# Reading a minibinder's interface with a Heterodera cellulose binding protein

A tyrosine sits in a loop of the target, a cellulose binding protein from Heterodera, offering a ring to lean on and a hydroxyl for hydrogen bonds. The starting design, a helical minibinder of 78 residues, rests two helices against it.

Target sequence: MNWMHYCLIACFSIYYFNTVESSTINSVTVQVNKIENNEKGRQFNLKFTNQVYERVCHVDFRVDLPDTAKLDKYSKMVPIPDTCGQYALPKSLDLLPGETFDAQLTLLGHDGKPNVTVLNTNNIPTSKQCKK

Starting binder: VLEEAKEILRDLEEVLENVPISEAALEFYQRKVAQDRQRQSATKMSQELREIYEKMFKALDKYKKKFEREKARKAASQ

Predicted structure:
């Protein structure tokens, strides 16, 4: 048994897990649009949409940046401590089915856009209210 | 599938009675219910399941008509 064999097994596990998970975590989608194209930085809008019959009370997501970009500013999103590029929408979040929430970020650098992946949501029946 | 649809209907009926929803949310519900019914019809739907979807459509349509009447009444009073 060698380290090359362990690496192949780990890669298969990660690939398989990602394929299966993507079919079960689509309750909230995110659309990334560039807002302005000027020399003061590149601003992007992150539009999260509730795609299910449930009320969404919490969203965690990851922002992956191009190698040449750095995060400058953000609003209406909160960094998750001790993580690499993970954020939450504000604790006051309460998305009814079909509703959207906009967050913003600005990148330093000239190329690319952020890749945003929804990681987790907290959903409850729409007839109930979000807590906390 | 059938039990899940029953729960969705029950929650929807409670929502339409008690939760103020926007016109956009109402339109989303109508689209989503139609899409889900279409997906189920491709796999042979039981009569019970068909009736659940019909109840969902009726509840949403009734709410939309009520919403439109309130808008018309408000506009007439101005």
């Amino acid at each position: 048994m060698n380290w090359m064999h362990y690496c192949l097994i780990a890669c298969f596990s990660i690939y398989y897990f990602n394929t299966v998970e993507s079919s079960t975590i689509n309750s909230v989608t995110v659309q990334v649009n560039k807002i302005e194209n000027n020399e003061k930085g590149r601003q992007f809008n992150l539009k999260f949409t509730n795609q299910v019959y449930e009320r969404v009370c919490h969203v965690d997501f990851r922002v992956d940046l191009p190698d040449t970009a750095k995060l400058d500013k953000y609003s209406k999103m909160v960094p998750i401590p001790d993580t690499c590029g993970q954020y939450a929408l504000p604790k006051s979040l309460d998305l009814l089915p079909g509703e959207t929430f906009d967050a913003q970020l600005t990148l330093l650098g000239h190329d690319g856009k952020p890749n945003v992946t929804v990681l987790n949501t907290n959903n409850i029946p729409t007839s109930k209210q979000c807590k906390k | 599938v059938l039990e899940e649809a029953k729960e969705i209907l029950r929650d929807l009926e409670e929502v339409l009675e008690n939760v103020p929803i926007s016109e956009a949310a109402l339109e989303f519900y109508q689209r989503k219910v139609a899409q889900d019914r279409q997906r189920q019809s491709a796999t042979k739907m039981s009569q019970e399941l068909r009736e659940i979807y019909e109840k969902m459509f009726k509840a949403l349509d009734k709410y939309k008509k009520k919403f439109e009447r309130e808008k018309a009444r408000k506009a007439a009073s101005q």

All structures and binding effects here are computed, and none is measured in a laboratory. Each design is built on the running best and compared with it. Replacements are always in the binder.

## Lysine in place of Ser22, tryptophan in place of Ala25

Ser22, in a loop, grazes the target's Glu99, and Ala25, in helix 2, grazes its Pro97. If we introduce these replacements, should we expect improvement?

No, expect a large decline. No reliable placement on the target emerges, perhaps because the longer side chains crowd this edge. The start remains the running best.

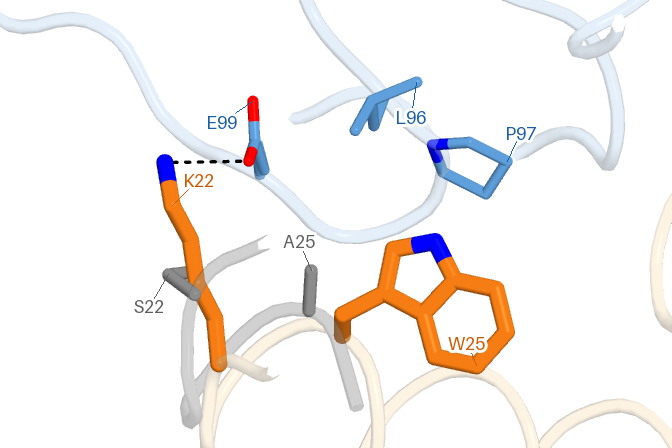
Lysine in place of Ser22 and tryptophan in place of Ala25 near target Leu96, Pro97 and Glu99, with old side chains gray, new ones orange and target residues blue. These views use one predicted model apiece and draw its polar contacts as dashes; the text follows the consensus of the predictions, so the two can differ.

## Leucine in place of Glu14, asparagine in place of Asp36

Glu14, in helix 1, rests against the target's Ser127. Asp36, in helix 2, touches and hydrogen-bonds to that loop tyrosine, Tyr53. Does this pair weaken or strengthen binding?

It greatly weakens predicted binding, leaving the binder's position uncertain. Asparagine may accept the tyrosine's hydrogen bond less well than aspartate, though leucine could also be responsible.

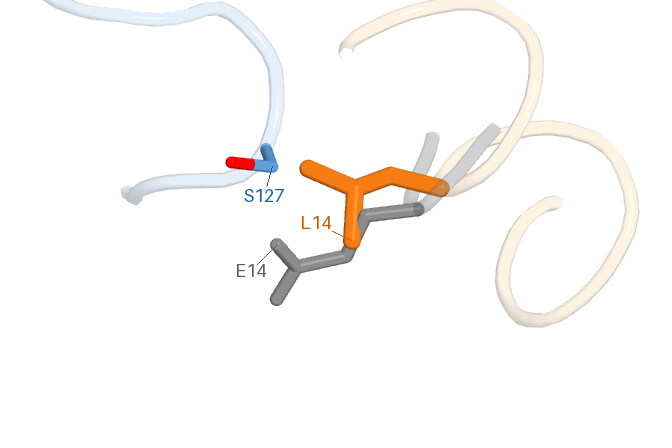
Leucine in place of Glu14 beside target Ser127, overlaid on the earlier pose.

## Leucine in place of Glu14, tyrosine in place of Phe28, tryptophan in place of Tyr29

Glu14 meets the target's Ser127. In helix 2, Phe28 covers target Gln51, Pro97 and Gly98, while Tyr29 touches target Tyr53 and Pro97. A basic question, but what do these replacements do to affinity?

They sharply reduce predicted affinity, and no convincing complex forms. The original rings may fit too closely to allow enlargement.

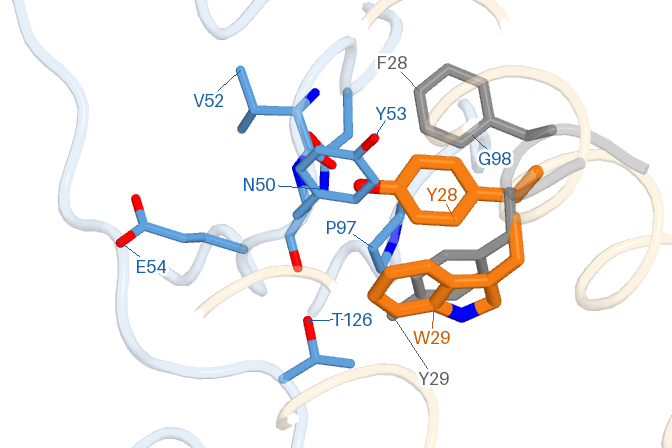
Tyrosine in place of Phe28 and tryptophan in place of Tyr29 near target Tyr53, Pro97 and Gly98, overlaid on the earlier pose.

## Lysine in place of Ala25, arginine in place of Tyr29 and Lys32

Ala25 brushes the target's Pro97, and Tyr29 touches its Pro97 and Tyr53. Lys32, also in helix 2, lies against that tyrosine and makes a backbone hydrogen bond with it. Would this count as affinity maturation?

No, computed affinity erodes badly, with no dependable pose. Charged side chains probably suit the target's proline and tyrosine rings poorly.

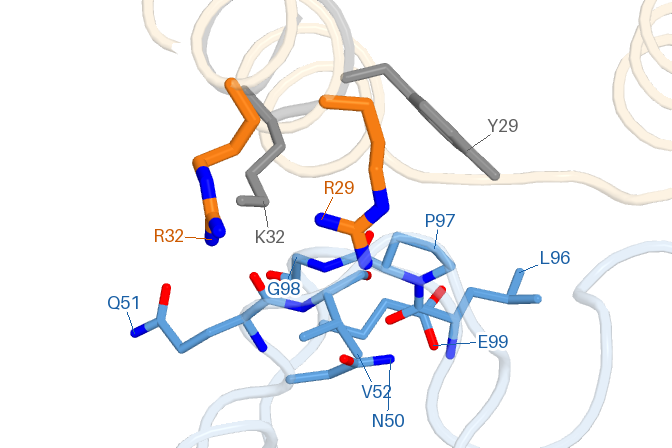
Arginine in place of Tyr29 and Lys32 near target Gln51, Val52 and Pro97, overlaid on the earlier pose.

## Arginine in place of Glu4, leucine in place of Val15

In helix 1, Glu4 has no lasting contact, and Val15 touches the target's Thr126 and Ser127. Should we expect these replacements to help?

Yes, a large improvement is expected, and this becomes the running best. Leu15 spans target Leu96 and Thr126, and Arg4 grazes target Tyr53 and Glu54. The binder's Ser22 gains a hydrogen bond to target Glu99, while its Asp11 loosens from target Pro125, Thr126 and Ser127. Leucine's hydrophobic reach and a positive charge near Glu54 may both contribute.

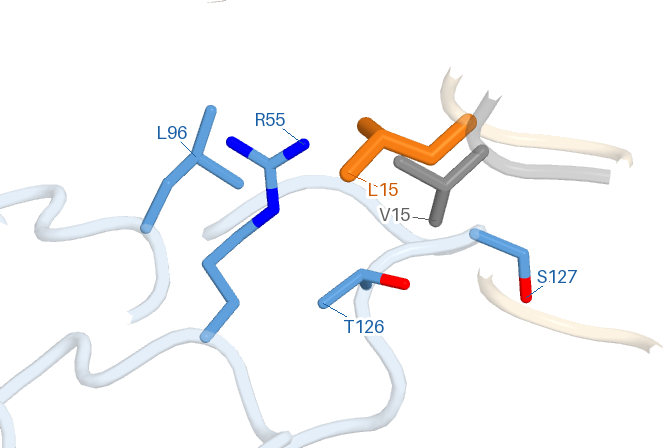
Leucine in place of Val15 among target Leu96, Thr126 and Ser127.

## Alanine in place of Val1, threonine in place of Ala25, phenylalanine in place of Arg39

Ala25 lightly touches the target's Pro97 and Glu99. Val1, at the chain's tip, and Arg39, in helix 2, make no steady contact. Does binding weaken or strengthen?

It strengthens in the model, and all three replacements carry forward. Thr25 hydrogen-bonds to the backbone of target Pro97, while Ala1 and Phe39 stay clear. A compact hydroxyl-bearing side chain plausibly fits where tryptophan and lysine may not, although its effect is not isolated.

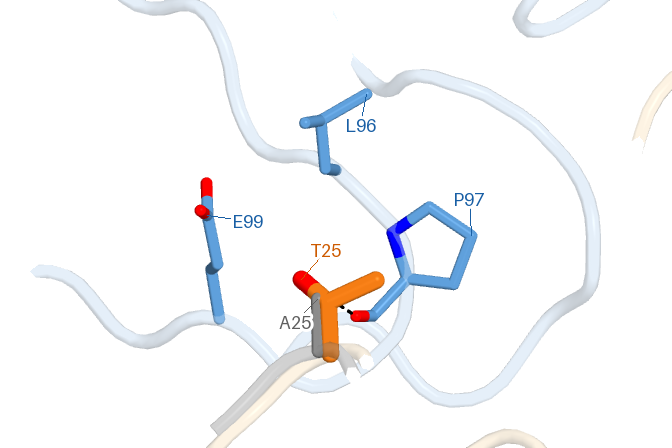
Threonine in place of Ala25 near target Leu96, Pro97 and Glu99.

## Valine in place of Glu14, arginine in place of Lys32

Glu14 leans on the target's Ser127, and Lys32 has its packing and backbone bond with target Tyr53. What happens to affinity?

Predicted affinity drops. Val14 still touches Ser127. Arg32 contacts target Tyr16 and Tyr53, but bonds to the backbone of target Gln51 and no longer to Tyr53. That exchange may be costly, even though the binder's Arg4 gains a salt bridge to target Glu54 and its Asp11 bonds to target Thr126 and Ser127.

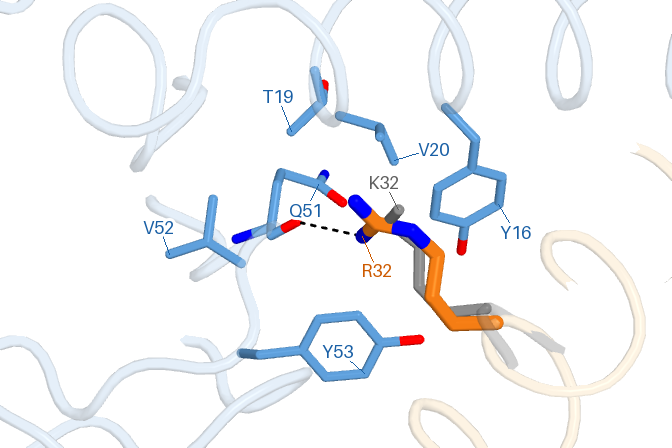
Arginine in place of Lys32 near target Tyr16, Gln51 and Tyr53, with the old binder overlaid on the new pose.

## Valine in place of Ala24, phenylalanine in place of Tyr29, proline in place of Asp36

Along helix 2, Ala24 skims the target's Pro97 and Gly98, Tyr29 meets its Tyr53 and Pro97, and Asp36 bonds to its Tyr53. Do these replacements mature affinity?

No, modelled affinity erodes steeply, and the binder has no trustworthy placement. Proline is a natural suspect, since it disrupts helices and lacks aspartate's hydrogen-bonding side chain.

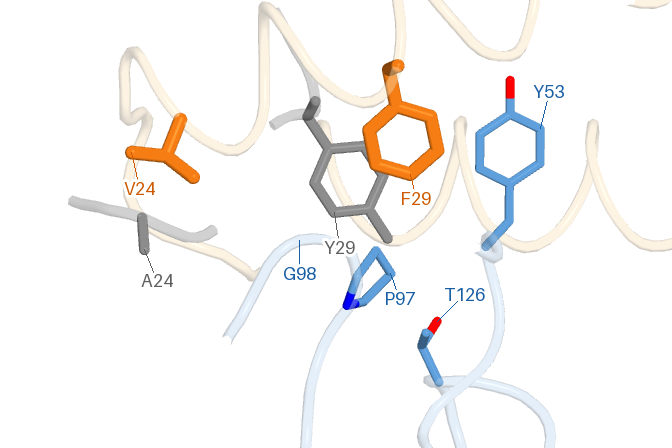
Phenylalanine in place of Tyr29 and valine in place of Ala24 near target Tyr53, Pro97 and Gly98.

## Aspartate in place of Arg4, asparagine in place of Asp11, valine in place of Lys32

Arg4 grazes the target's Tyr53 and Glu54, Asp11 in helix 1 grazes its Pro125 to Ser127, and Lys32 holds its Tyr53. Should we expect a better binder?

No, expect a much worse one. Asp4 has no steady contact, and Val32 touches Tyr53 without the backbone bond. The binder's Glu7 and Asn11 reach that tyrosine and Glu14 bonds to target Ser127, but its Val33 leaves Tyr53 and Leu15 leaves target Leu96. The lost contacts apparently outweigh the new ones.

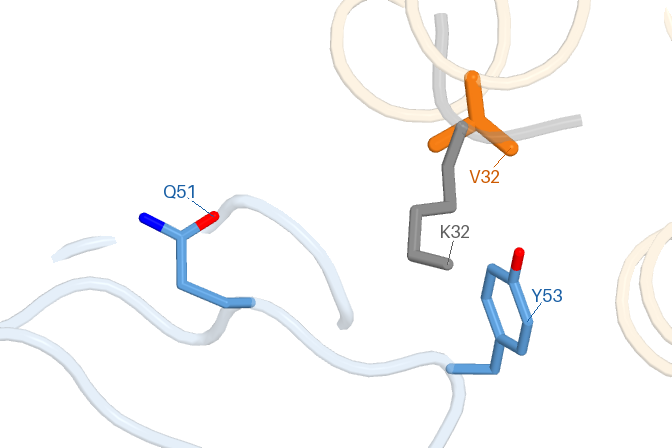
Valine in place of Lys32 beside target Gln51 and Tyr53.

## Lysine in place of Pro20, arginine in place of Lys32

Pro20, in a loop, is off the interface, while Lys32 packs and bonds with the target's Tyr53. Does this weaken or strengthen binding?

It weakens computed binding. Lys20 stays off the interface. Arg32 still touches Tyr53 but again shifts its bond to target Gln51, and the binder's Val33 loses the tyrosine altogether. A looser hold on Tyr53 is the likely cost.

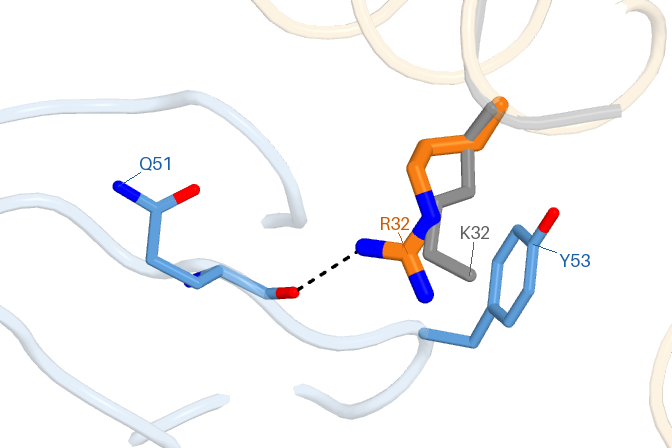
Arginine in place of Lys32 beside target Gln51 and Tyr53, with the old binder overlaid on the new pose.

## Leucine in place of Ile8, arginine in place of Glu14 and Phe28

Ile8, in helix 1, touches the target's Tyr53, and Glu14 its Ser127. Phe28 covers target Gln51, Val52, Pro97 and Gly98. What does this set do to affinity?

It greatly reduces predicted affinity, with no credible pose. Putting a charge where a hydrophobic ring sat is a plausible cause.

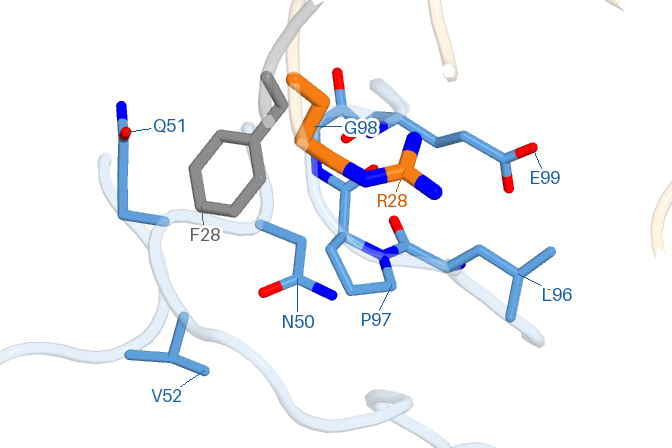
Arginine in place of Phe28 near target Gln51, Val52, Pro97 and Gly98, overlaid on the earlier pose.

## Lysine in place of Pro20, glutamine in place of Ala42, arginine in place of Lys55

Pro20 in the loop, Ala42 in helix 2 and Lys55 in helix 3 all lack steady target contacts. Would replacing them be affinity-maturing?

Yes, predicted affinity improves, giving a new running best. None of the new residues touches the target steadily, so contacts do not explain the gain. Finding Lys20 here does suggest that Arg32 was the liability in their earlier pairing.

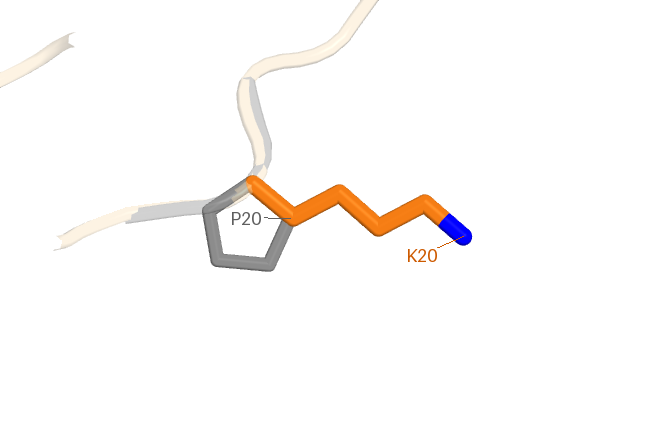
Lysine in place of Pro20, with the old binder overlaid on the new pose and no target residue close enough to draw.

## Asparagine in place of Ile8, histidine in place of Ser22, phenylalanine in place of Asp36

Ile8 and Asp36 flank the target's Tyr53, the aspartate hydrogen-bonding to it, and Ser22 bonds to target Glu99. If we introduce these replacements, should the binder improve?

No, a severe decline is expected, and the pose becomes unreliable. Swapping polar and hydrophobic roles around the tyrosine probably hurts, and histidine may be too large for serine's spot.

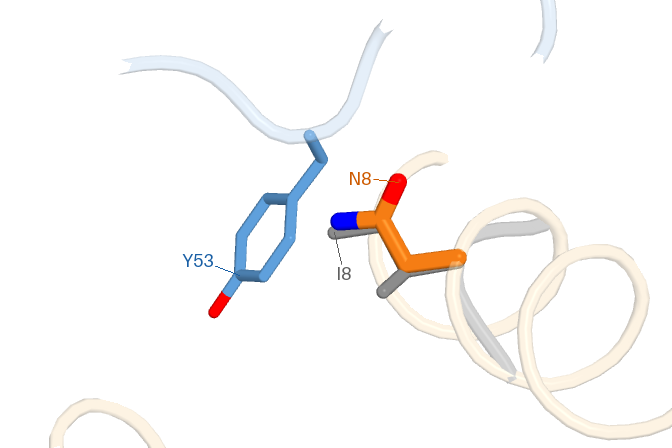
Asparagine in place of Ile8 beside target Tyr53, overlaid on the earlier pose.

## Lysine in place of Thr25, glutamate in place of Phe28

Thr25 bonds to the backbone of the target's Pro97, and Phe28 covers that proline along with target Gln51, Val52 and Gly98. Is binding weakened or strengthened?

It is greatly weakened in the prediction, which settles on no clear complex. This patch seems to suit a hydroxyl and a ring better than charges.

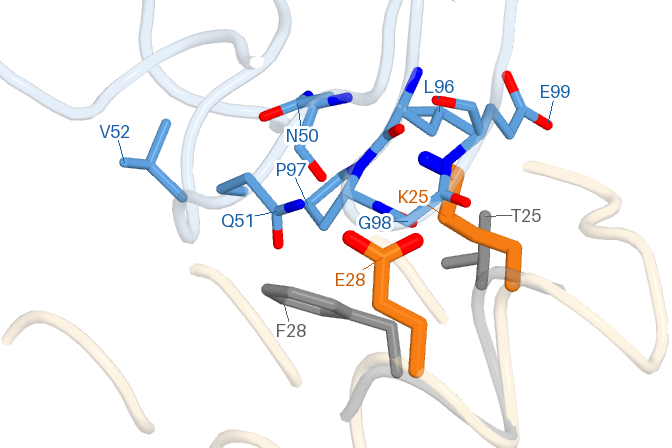
Glutamate in place of Phe28 and lysine in place of Thr25 near target Gln51, Val52 and Pro97, overlaid on the earlier pose.

## Leucine in place of Tyr29, asparagine in place of Asp36

Tyr29 lies against the target's Tyr53 and Pro97, and Asp36 hydrogen-bonds to Tyr53. How does affinity respond?

Modelled affinity falls sharply, and the binder shifts. Leu29 keeps both neighbours, but Asn36 only grazes Tyr53, and the binder's Lys32 and Val33 lose their backbone bonds to it. New links from binder Arg4 to target Glu54 and binder Asp11 to target Thr126 apparently cannot compensate.

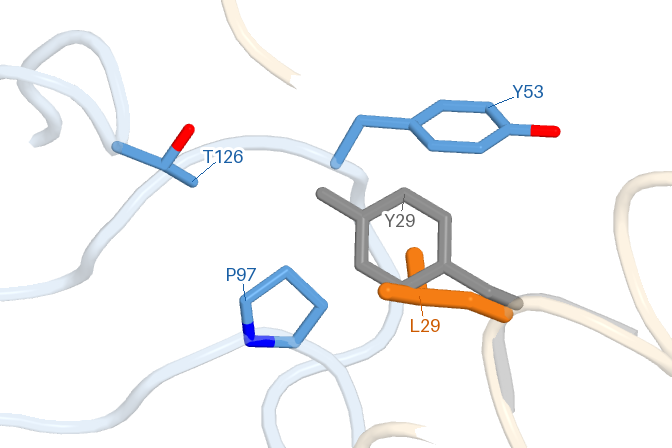
Leucine in place of Tyr29 near target Tyr53, Pro97 and Thr126.

## Leucine in place of Ile21, arginine in place of Lys32, valine in place of Leu60

Ile21, in the loop, brushes the target's Leu96, Lys32 holds its Tyr53, and Leu60, in helix 3, is off the interface. Is this an affinity-maturing change?

No, computed affinity erodes. Leu21 and Val60 make no steady contact, and Arg32 again bonds to target Gln51. The binder's Val33 loses its bond to Tyr53 and Asp36 its packing there, which probably outweighs gains at target Glu54 and Ser127.

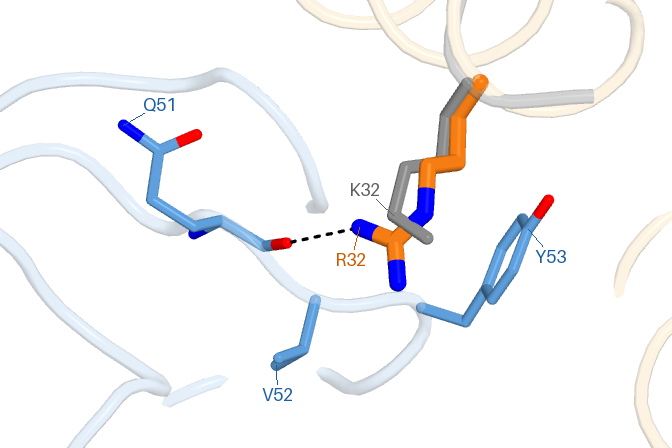
Arginine in place of Lys32 beside target Gln51, Val52 and Tyr53.

## Leucine in place of Ile8, tyrosine in place of Phe28

Ile8 touches the target's Tyr53, and Phe28 spans its Gln51, Val52, Pro97 and Gly98. Should we expect these conservative replacements to improve binding?

No, expect a large decline. Leu8 keeps its contact, while Tyr28 keeps the ring's neighbours, reaches Tyr53 and bonds to the backbone of Gln51. The binder's Val33 stops packing on Tyr53, but that hardly explains so large a drop.

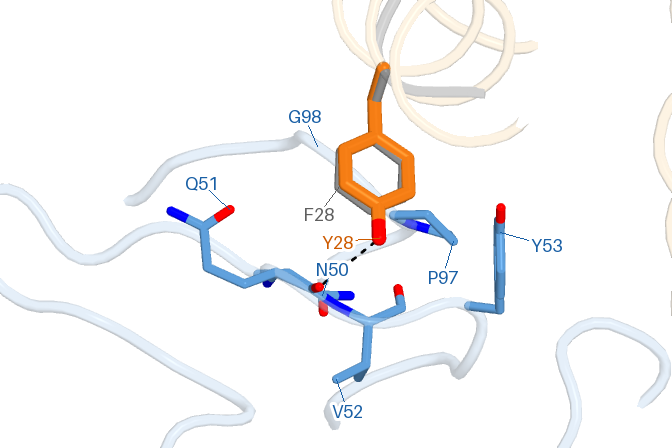
Tyrosine in place of Phe28 among target Gln51, Val52, Tyr53, Pro97 and Gly98.

## Valine in place of Ile8, asparagine in place of Glu14, tyrosine in place of Leu15

Ile8 meets the target's Tyr53, Glu14 its Ser127, and Leu15 its Leu96 and Thr126. Does this trio weaken or strengthen binding?

It greatly weakens predicted binding. Val8 and Tyr15 keep the same partners, and the binder's Tyr29 gains a bond to the backbone of target Tyr53, but Asn14 loses contact. Shorter side chains at 8 and 14, or a bulkier one at 15, may spoil helix 1's fit.

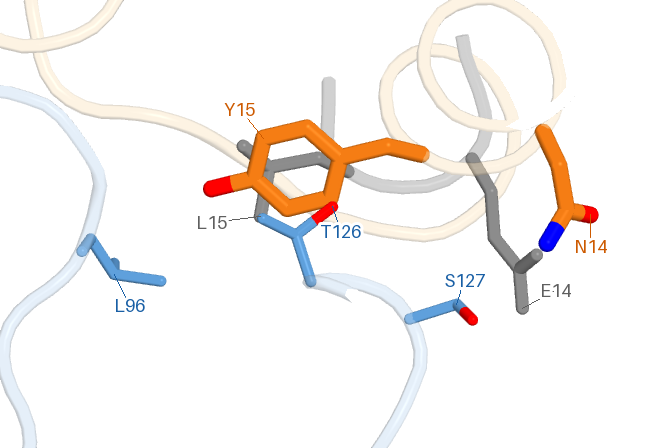
Tyrosine in place of Leu15 and asparagine in place of Glu14 near target Leu96, Thr126 and Ser127.

## The overall best design

The best design is the one that adds Lys20, Gln42 and Arg55 to the earlier Arg4, Leu15, Ala1, Thr25 and Phe39. It is predicted to bind far better than the start, with a confidently modelled interface.

Its sequence: ALERAKEILRDLEELLENVKISEATLEFYQRKVAQDRQFQSQTKMSQELREIYERMFKALDKYKKKFEREKARKAASQ

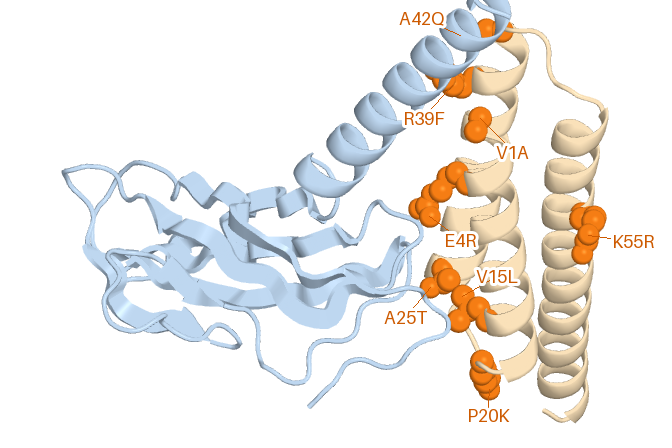
The final complex, with the target pale blue, the binder pale orange and side chains that differ from the start as orange spheres.

## What does this target want from a binder?

The predictions favor enclosing the target's Tyr53 with hydrophobic Ile8 and Val33, aromatic Tyr29, Lys32 and a hydrogen-bonding Asp36, while preserving the backbone bonds from binder positions 32 and 33. They favor a plain phenylalanine ring at 28 over target Gln51, Val52, Pro97 and Gly98. Small hydroxyl-bearing residues suit the edge, with Ser22 bonding to target Glu99 and Thr25 to the backbone of target Pro97. On helix 1, they favor leucine at 15 against target Leu96 and Thr126, glutamate at 14 beside target Ser127, and possibly arginine at 4 near target Glu54.

They disfavor long or bulky side chains at binder positions 22 and 25, charges at 28 and 29, arginine at 32, and giving up Asp36. Even similar substitutes for Ile8, Phe28 and Tyr29 appear only in designs predicted to be much worse. Because replacements always come in groups, each preference is an inference, but extra contacts elsewhere repeatedly fail to offset a looser modelled hold on the target's Tyr53.